How can a small helical protein hold a surface that mixes greasy rings, charged side chains and glycine-rich backbone? That is the problem posed by this site on an acylphosphatase from Lactobacillaceae. Every structure and binding change described here comes from a computational prediction, not from observation.

Target sequence: MQSINLKVTGTVQGVGFRFSTLQLARKFNLTGFVANESDGSVYIEAQGAEADLEQFATAIKHSPSPFARINQVTINQQPNQPFTNFDIR

Starting minibinder: MSRRKRRREKRRFRRIRRRMERYLRIISRLIRPAKRKGDKDLAEALLQLRRMFRQLKEEFEKDVDPDLWEQVIEELAVIAAKLIWEFKEENQ

The predicted pose of the binder on its target:
């Protein structure tokens, strides 16, 4: 069980990115959340099996929304969190 | 929880559902015309947006915060409005 956070920059707000991320997280049985940040980025915390997180991160880098444009994805490991589902915040 | 608050939420859910279904119908009707014009980029965008609205419709049945769902619908609605506008410009 691993937990990561991701900061995604680019044209990523107002383009269905949070919803697409939710669908992607559910596909890989991940818990956590996705949120718009005031600086225009999208912030994600995702938790689950290492292999599922690798697939999730790859899909984020290739954009889960066809209307988004990704500039940069920064990924860090973090301590496990008491997540029970995956939410949009 | 008061009966008045419950009735307000039921009406709100119905309005949100109707809005989502209207956008889904509108963008779906534009796919074939966009293909006939040869606008592959617009047709693909409409297809992807239809897929997103269909997924959203499927998820709407779950007990989720209506404020969050309205935000998600609004994001997709802005995209829909841009694609509808682009389609109309091509008809001019």
């Amino acid at each position: 069980m691993q937990s990561i956070n991701l900061k995604v920059t680019g044209t990523v707000q107002g383009v269905g990115f949070r919803f697409s991320t939710l669908q992607l997280a559910r596909k890989f049985n991940l818990t956590g959340f996705v949120a718009n940040e005031s600086d225009g980025s999208v912030y994600i915390e995702a938790q689950g099996a290492e292999a599922d997180l690798e697939q999730f991160a790859t899909a984020i880098k290739h954009s889960p929304s066809p209307f988004a444009r990704i500039n940069q994805v920064t990924i860090n490991q973090q301590p496990n969190q008491p997540f029970t589902n995956f939410d949009i915040r | 929880m008061s009966r008045r608050k419950r009735r307000r939420e039921k009406r709100r859910f119905r309005r949100i559902r109707r809005r989502m279904e209207r956008y889904l119908r509108i963008i779906s009707r534009l796919i074939r015309p966009a293909k006939r014009k040869g606008d592959k980029d617009l047709a693909e965008a409409l297809l992807q947006l239809r897929r997103m609205f269909r997924q959203l419709k499927e998820e709407f049945e779950k007990d989720v915060d209506p404020d969050l769902w309205e935000q998600v619908i609004e994001e997709l609605a802005v995209i829909a409005a841009k694609l509808i506008w682009e389609f109309k410009e091509e008809n001019q």

The binder's second and third helices face target Phe19 and Phe67, the loop from Gly14 to Gly16, and the positive charges of Arg18 and Arg26. All mutations are in the binder, and each variant is compared with the current lead, initially the starting design.

Is it true that p.Glu59Tyr with p.Glu75His would impair recognition of the target? Yes, recognition is predicted to suffer, and the lead stays. Glu59 pairs with target Arg26, while Glu75 pairs with target Arg18 and hydrogen-bonds to the Gly16 backbone. The variant cannot be placed reliably. Losing these negative charges is a plausible cause, though neither mutation is tested alone.

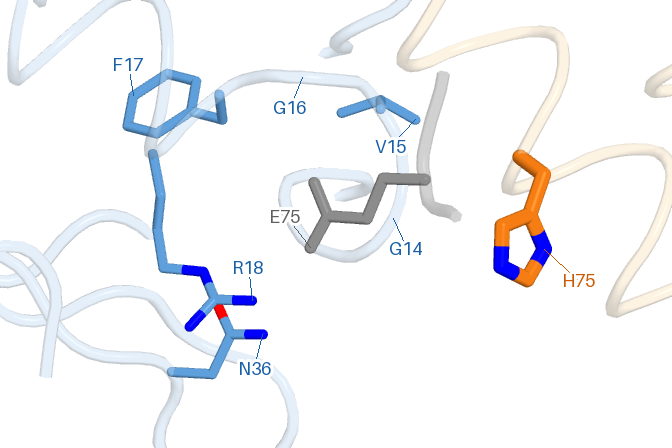
The p.Glu75His site near target Gly16 and Arg18, with the old side chain gray, the new one orange and target residues blue. In every panel, a dashed line is a polar contact in that particular model; the discussion ignores those that don't recur across predictions.

What is the expected binding outcome of p.Leu56Gln? Binding probably diminishes, so the mutation is dropped. In helix 2, Leu56 rests against target Phe19, whereas glutamine lies against Gln23. Binder Gln55 also leaves Phe19, and Gln71 loses its hydrogen bond to target Arg18. A polar amide seems a poor substitute beside the ring, despite new contacts elsewhere.

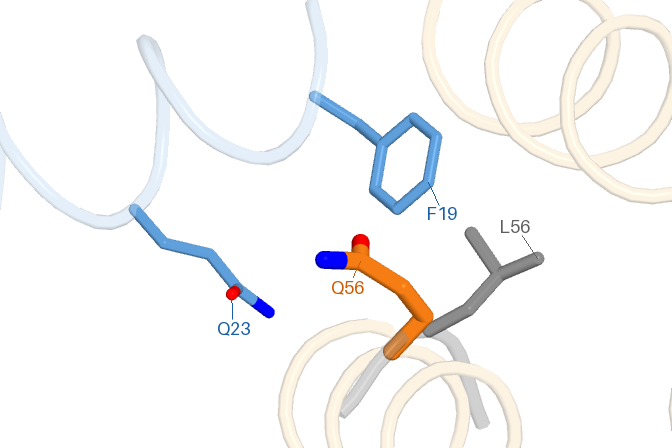
The p.Leu56Gln site with target Phe19 and Gln23.

How does p.Gln71Ile affect the bound state? The modelled complex is stabilised, and this variant becomes the lead. Position 71, in helix 3, exchanges a hydrogen bond to target Arg18 for nonpolar contact with Ile88. Binder Gln48 gains contact with target Phe67, Leu68 with Leu22, and Asp63 forms a salt bridge with Arg26. Burying greasy surface may repay more than a bond that competes with water.

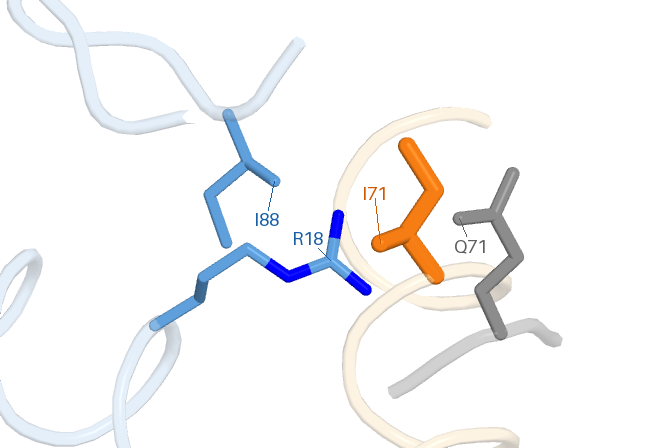
The p.Gln71Ile site with target Arg18 and Ile88.

Would p.Met52Leu impair recognition? Yes, the prediction is poorer, and methionine stays. From helix 2, Met52 spans target Gly16, Pro66 and Phe67, but leucine keeps only Phe67. Added hydrogen bonds from binder Glu75 to the target backbone do not compensate. Methionine's longer, unbranched chain probably fits this space better.

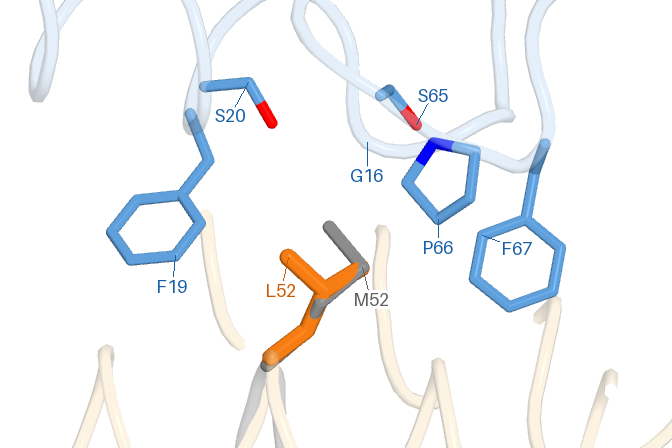
The p.Met52Leu site with target Gly16, Pro66 and Phe67.

What should we expect from p.Val72Pro? Predicted binding falls sharply, and the variant is discarded. Val72 touches target Phe19; with proline, no dependable arrangement emerges. Proline lacks the backbone hydrogen that a helix needs, so it may distort helix 3.

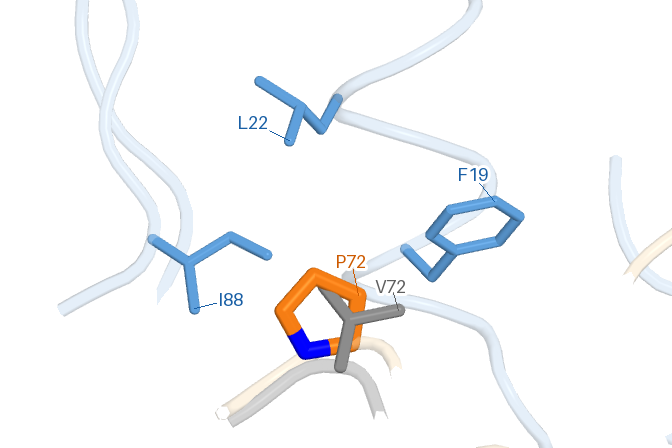
The p.Val72Pro site with target Phe19, Leu22 and Ile88.

What do p.Val78Leu and p.Lys82Arg together do to the bound state? They are predicted to stabilise it, and both enter the lead. In helix 3, position 78 only grazes target Gly14 with either side chain. Lys82 has no lasting contact, but arginine hydrogen-bonds to the Gly14 backbone, as binder Glu75 now does. Arginine's guanidinium group suits exposed carbonyls, although the credit belongs to the pair.

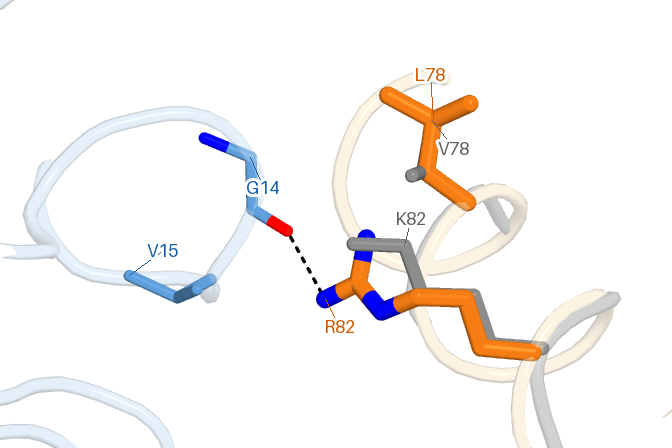
The p.Lys82Arg and p.Val78Leu sites with target Gly14 and Val15.

Is recognition impaired by p.Met52Leu with p.Leu68Gln? It is predicted to be, and neither is kept. Leu52 reaches target Phe19 and retains Phe67, but again misses Gly16. Early in helix 3, Gln68 gives up leucine's contact with target Leu22, meeting Asp87 and bonding to the Ile88 backbone. Binder Arg82 loses its hydrogen bond. Since Leu52 fares worse alone, glutamine's share is unclear.

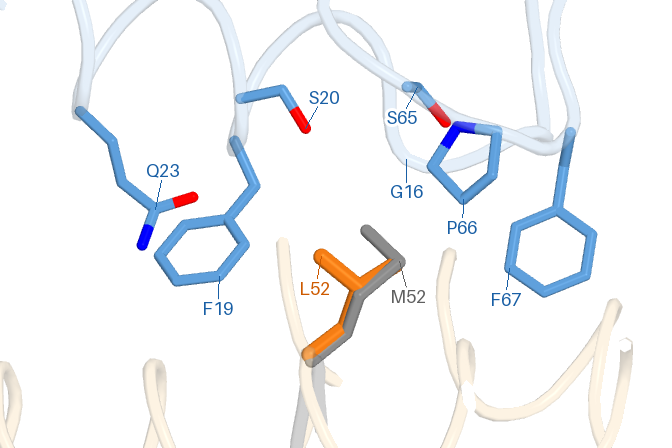
The p.Met52Leu site with target Gly16, Phe19 and Phe67.

What binding outcome is expected of p.Arg82Asn? Binding probably weakens, so arginine remains. Its hydrogen bond to the target Gly14 backbone disappears, and asparagine finds no steady partner. Asparagine can also donate hydrogen bonds, but is presumably too short here.

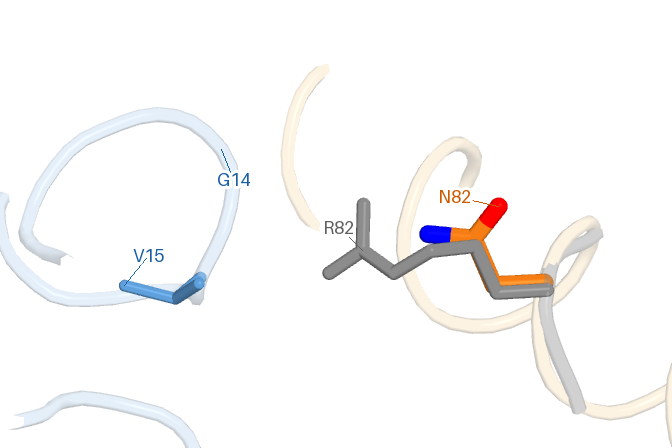
The p.Arg82Asn site with target Gly14 and Val15.

How would you characterise the effect of p.Val72Ile with p.Leu76Ala on the bound state? It is greatly destabilised in the model, and the lead stands. Ile72 keeps target Phe19 and adds Ile88. One helical turn along, alanine loses Leu76's light touch on target Gly16 and Phe19, and binder Met52 leaves Gly16. Leu76 may support its neighbours, or Ile72 may crowd them; this variant cannot tell us which.

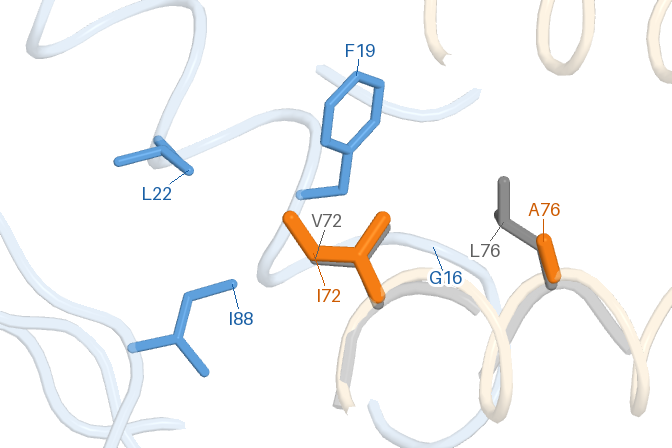
The p.Val72Ile and p.Leu76Ala sites with target Gly16, Phe19 and Ile88.

Would p.Leu49Gly with p.Ile71Val impair recognition? Yes, severely by prediction, and both are rejected. Contact fades between position 49, in helix 2, and target Phe67, and between position 71 and target Ile88. Binder Leu83 reaches Phe67, but Gln48 leaves it, and Gln55 and Glu75 lose hydrogen bonds. Both mutations remove nonpolar surface, and glycine may also loosen the helix.

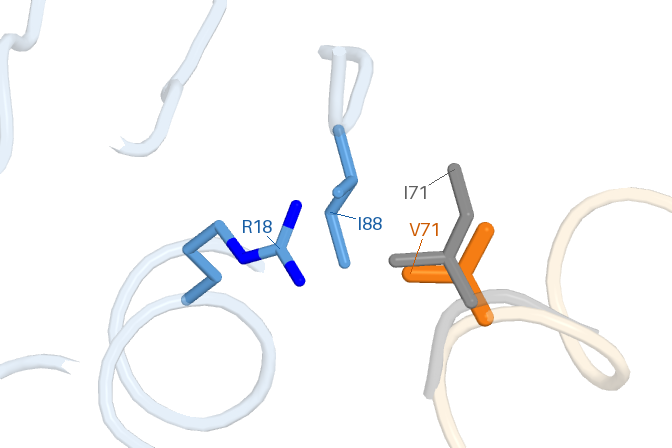
The p.Ile71Val site with target Arg18 and Ile88.

What is the likely outcome of p.Ala45Phe? Much weaker binding is predicted, so alanine stays. Ala45, in helix 2, just brushes target Phe67. Another ring might seem a natural partner, yet the variant has no trustworthy placement. There may be too little room.

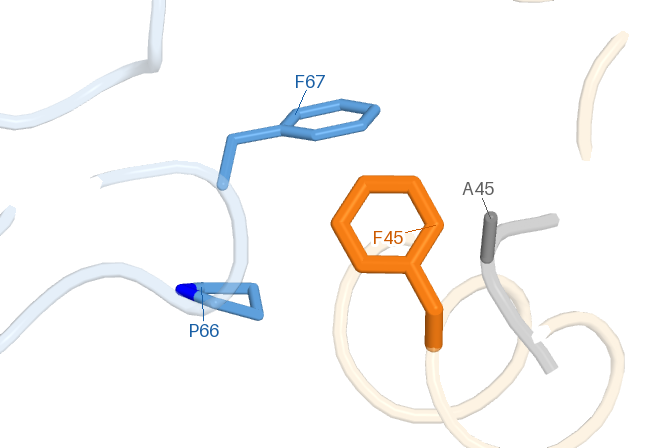
The p.Ala45Phe site with target Pro66 and Phe67.

How does the bound state respond to p.Leu68Glu with p.Val72Ala? It is predicted to be destabilised, and the lead is unchanged. Glu68 abandons target Leu22 and Ile88, pairing with Arg26 but approaching the like charge of Asp87. Ala72 still touches target Phe19, though binder Trp69 no longer does, and binder Asp63 loses Arg26. The new salt bridge thus appears merely to replace an old one, at the cost of nonpolar contact.

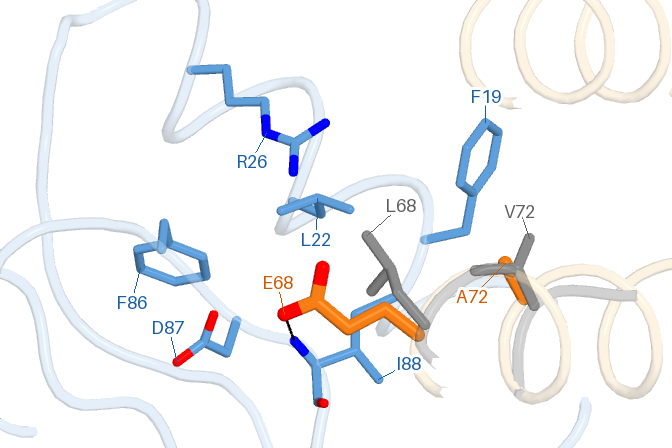
The p.Leu68Glu and p.Val72Ala sites with target Phe19, Leu22, Arg26, Asp87 and Ile88.

Is it true that p.Gln48Asp with p.Glu75Asp would impair recognition? No, recognition is predicted to improve, and this variant becomes the lead. Asp48, in helix 2, touches target Pro66 and Phe67 just as glutamine does. Asp75 keeps the salt bridge to target Arg18 but sheds glutamate's contacts with Gly14 through Gly16, backbone hydrogen bonds included. The contacts do not explain the gain, and neither mutation is isolated.

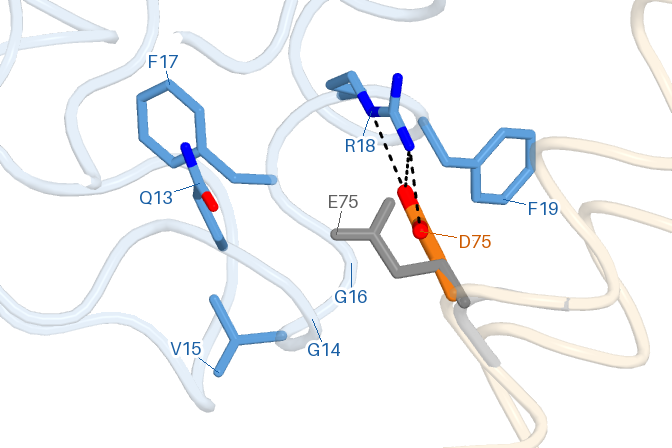
The p.Glu75Asp site with target Gly14, Val15, Gly16 and Arg18.

What outcome is expected from p.Arg3Lys with p.Leu56Gln? Binding probably drops steeply, and neither is retained. Arg3, in helix 1, has no regular contact with the target, whereas Leu56 covers target Phe19. The variant's position on the target is uncertain. Gln56 is the likelier culprit, given its earlier result, though Lys3 may contribute.

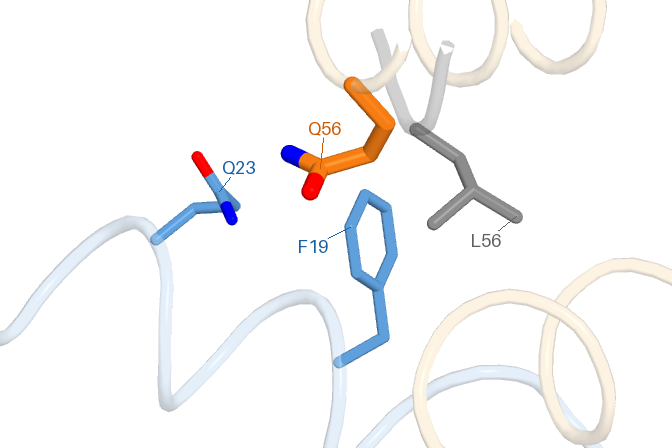
The p.Leu56Gln site beside target Phe19 and Gln23.

What is the impact of p.Leu78Val with p.Ile79Glu on the bound state? Strong destabilisation is predicted, so the lead holds. Val78 makes firmer contact with target Gly14 than leucine does. Ile79, in helix 3, touches target Val15 and Phe67, but glutamate retains only Phe67. Placing a charge against this greasy patch probably costs much, since it must shed water without gaining a partner.

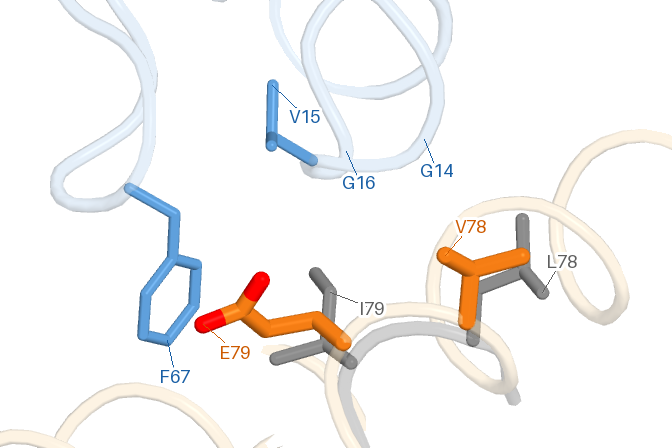
The p.Ile79Glu and p.Leu78Val sites with target Gly14, Val15 and Phe67.

Would p.Asp48Phe with p.Leu56Ser impair recognition? Yes, greatly according to the model, and both are dropped. Phe48 still meets target Pro66 and Phe67, and Ser56 still meets Phe19. However, binder Leu49 leaves Phe67 and Gln55 leaves Phe19, while Ala45 and Met52 respectively take up those rings. Added bulk at 48, lost nonpolar surface at 56, or both may unsettle helix 2.

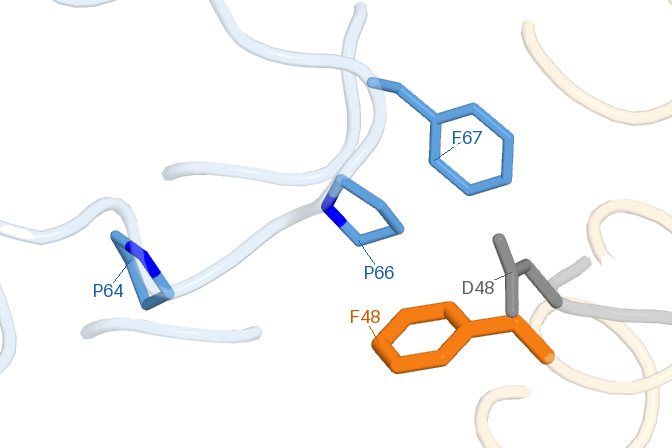
The p.Asp48Phe site with target Pro64, Pro66 and Phe67.

What should p.Ala45Gly with p.Leu49Asn do to binding? They are expected to diminish it greatly, and neither is kept. Position 45 still skims target Phe67, while asparagine only skims the ring that Leu49 presses against. Lost nonpolar contact is a plausible cause, and both new residues also favor helices less.

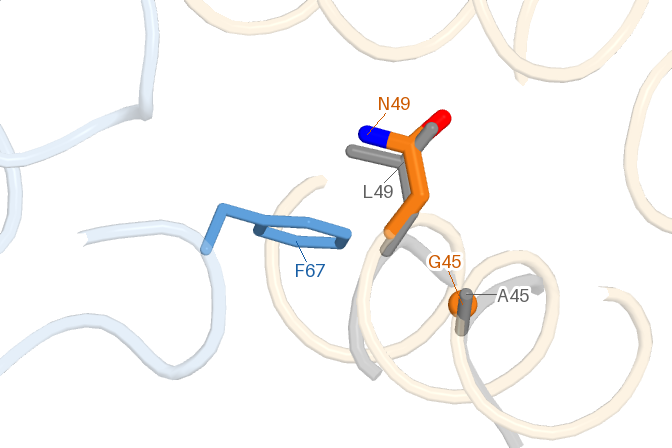
The p.Leu49Asn and p.Ala45Gly sites with target Phe67.

The best design overall carries p.Gln48Asp, p.Gln71Ile, p.Glu75Asp, p.Val78Leu and p.Lys82Arg. Its predicted binding is far better than that of the start, and its interface is modelled with confidence.

Final minibinder: MSRRKRRREKRRFRRIRRRMERYLRIISRLIRPAKRKGDKDLAEALLDLRRMFRQLKEEFEKDVDPDLWEIVIEDLALIAARLIWEFKEENQ

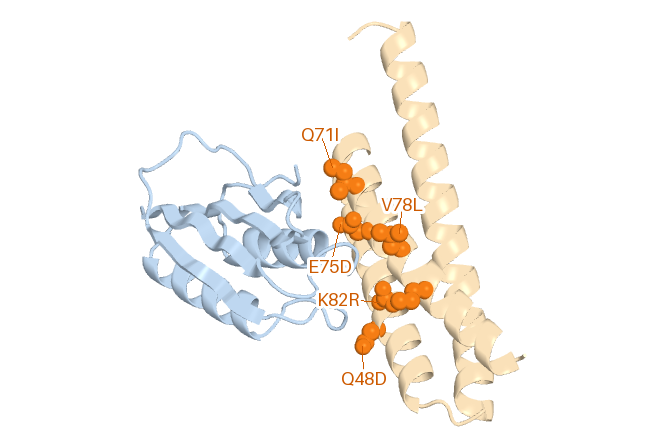
The whole final complex, with the target pale blue, the binder pale orange and side chains that differ from the start as orange spheres.

For this target, the predictions favor nonpolar cover over Phe19 and Phe67. Binder Leu56, Trp69 and Val72 serve the first ring, and Leu49, Met52 and Ile79 the second, with methionine preferred to leucine at 52. Binder Leu68 and Ile71 extend that cover toward target Leu22 and Ile88.

Favored designs also supply acids: binder Glu59 and Asp63 for target Arg26, and Asp75 for target Arg18. Arginine is preferred to asparagine at binder position 82, although its backbone hydrogen bond is not among the final contacts. Asp48 and Leu78 are supported only as members of pairs.

The predictions argue against a bulky ring at binder position 45, proline at 72 and glutamine at 56. Less directly, since the evidence comes from paired mutations, they discourage shrinking Leu49 or Leu76 and putting polar or charged groups at 49, 68 or 79.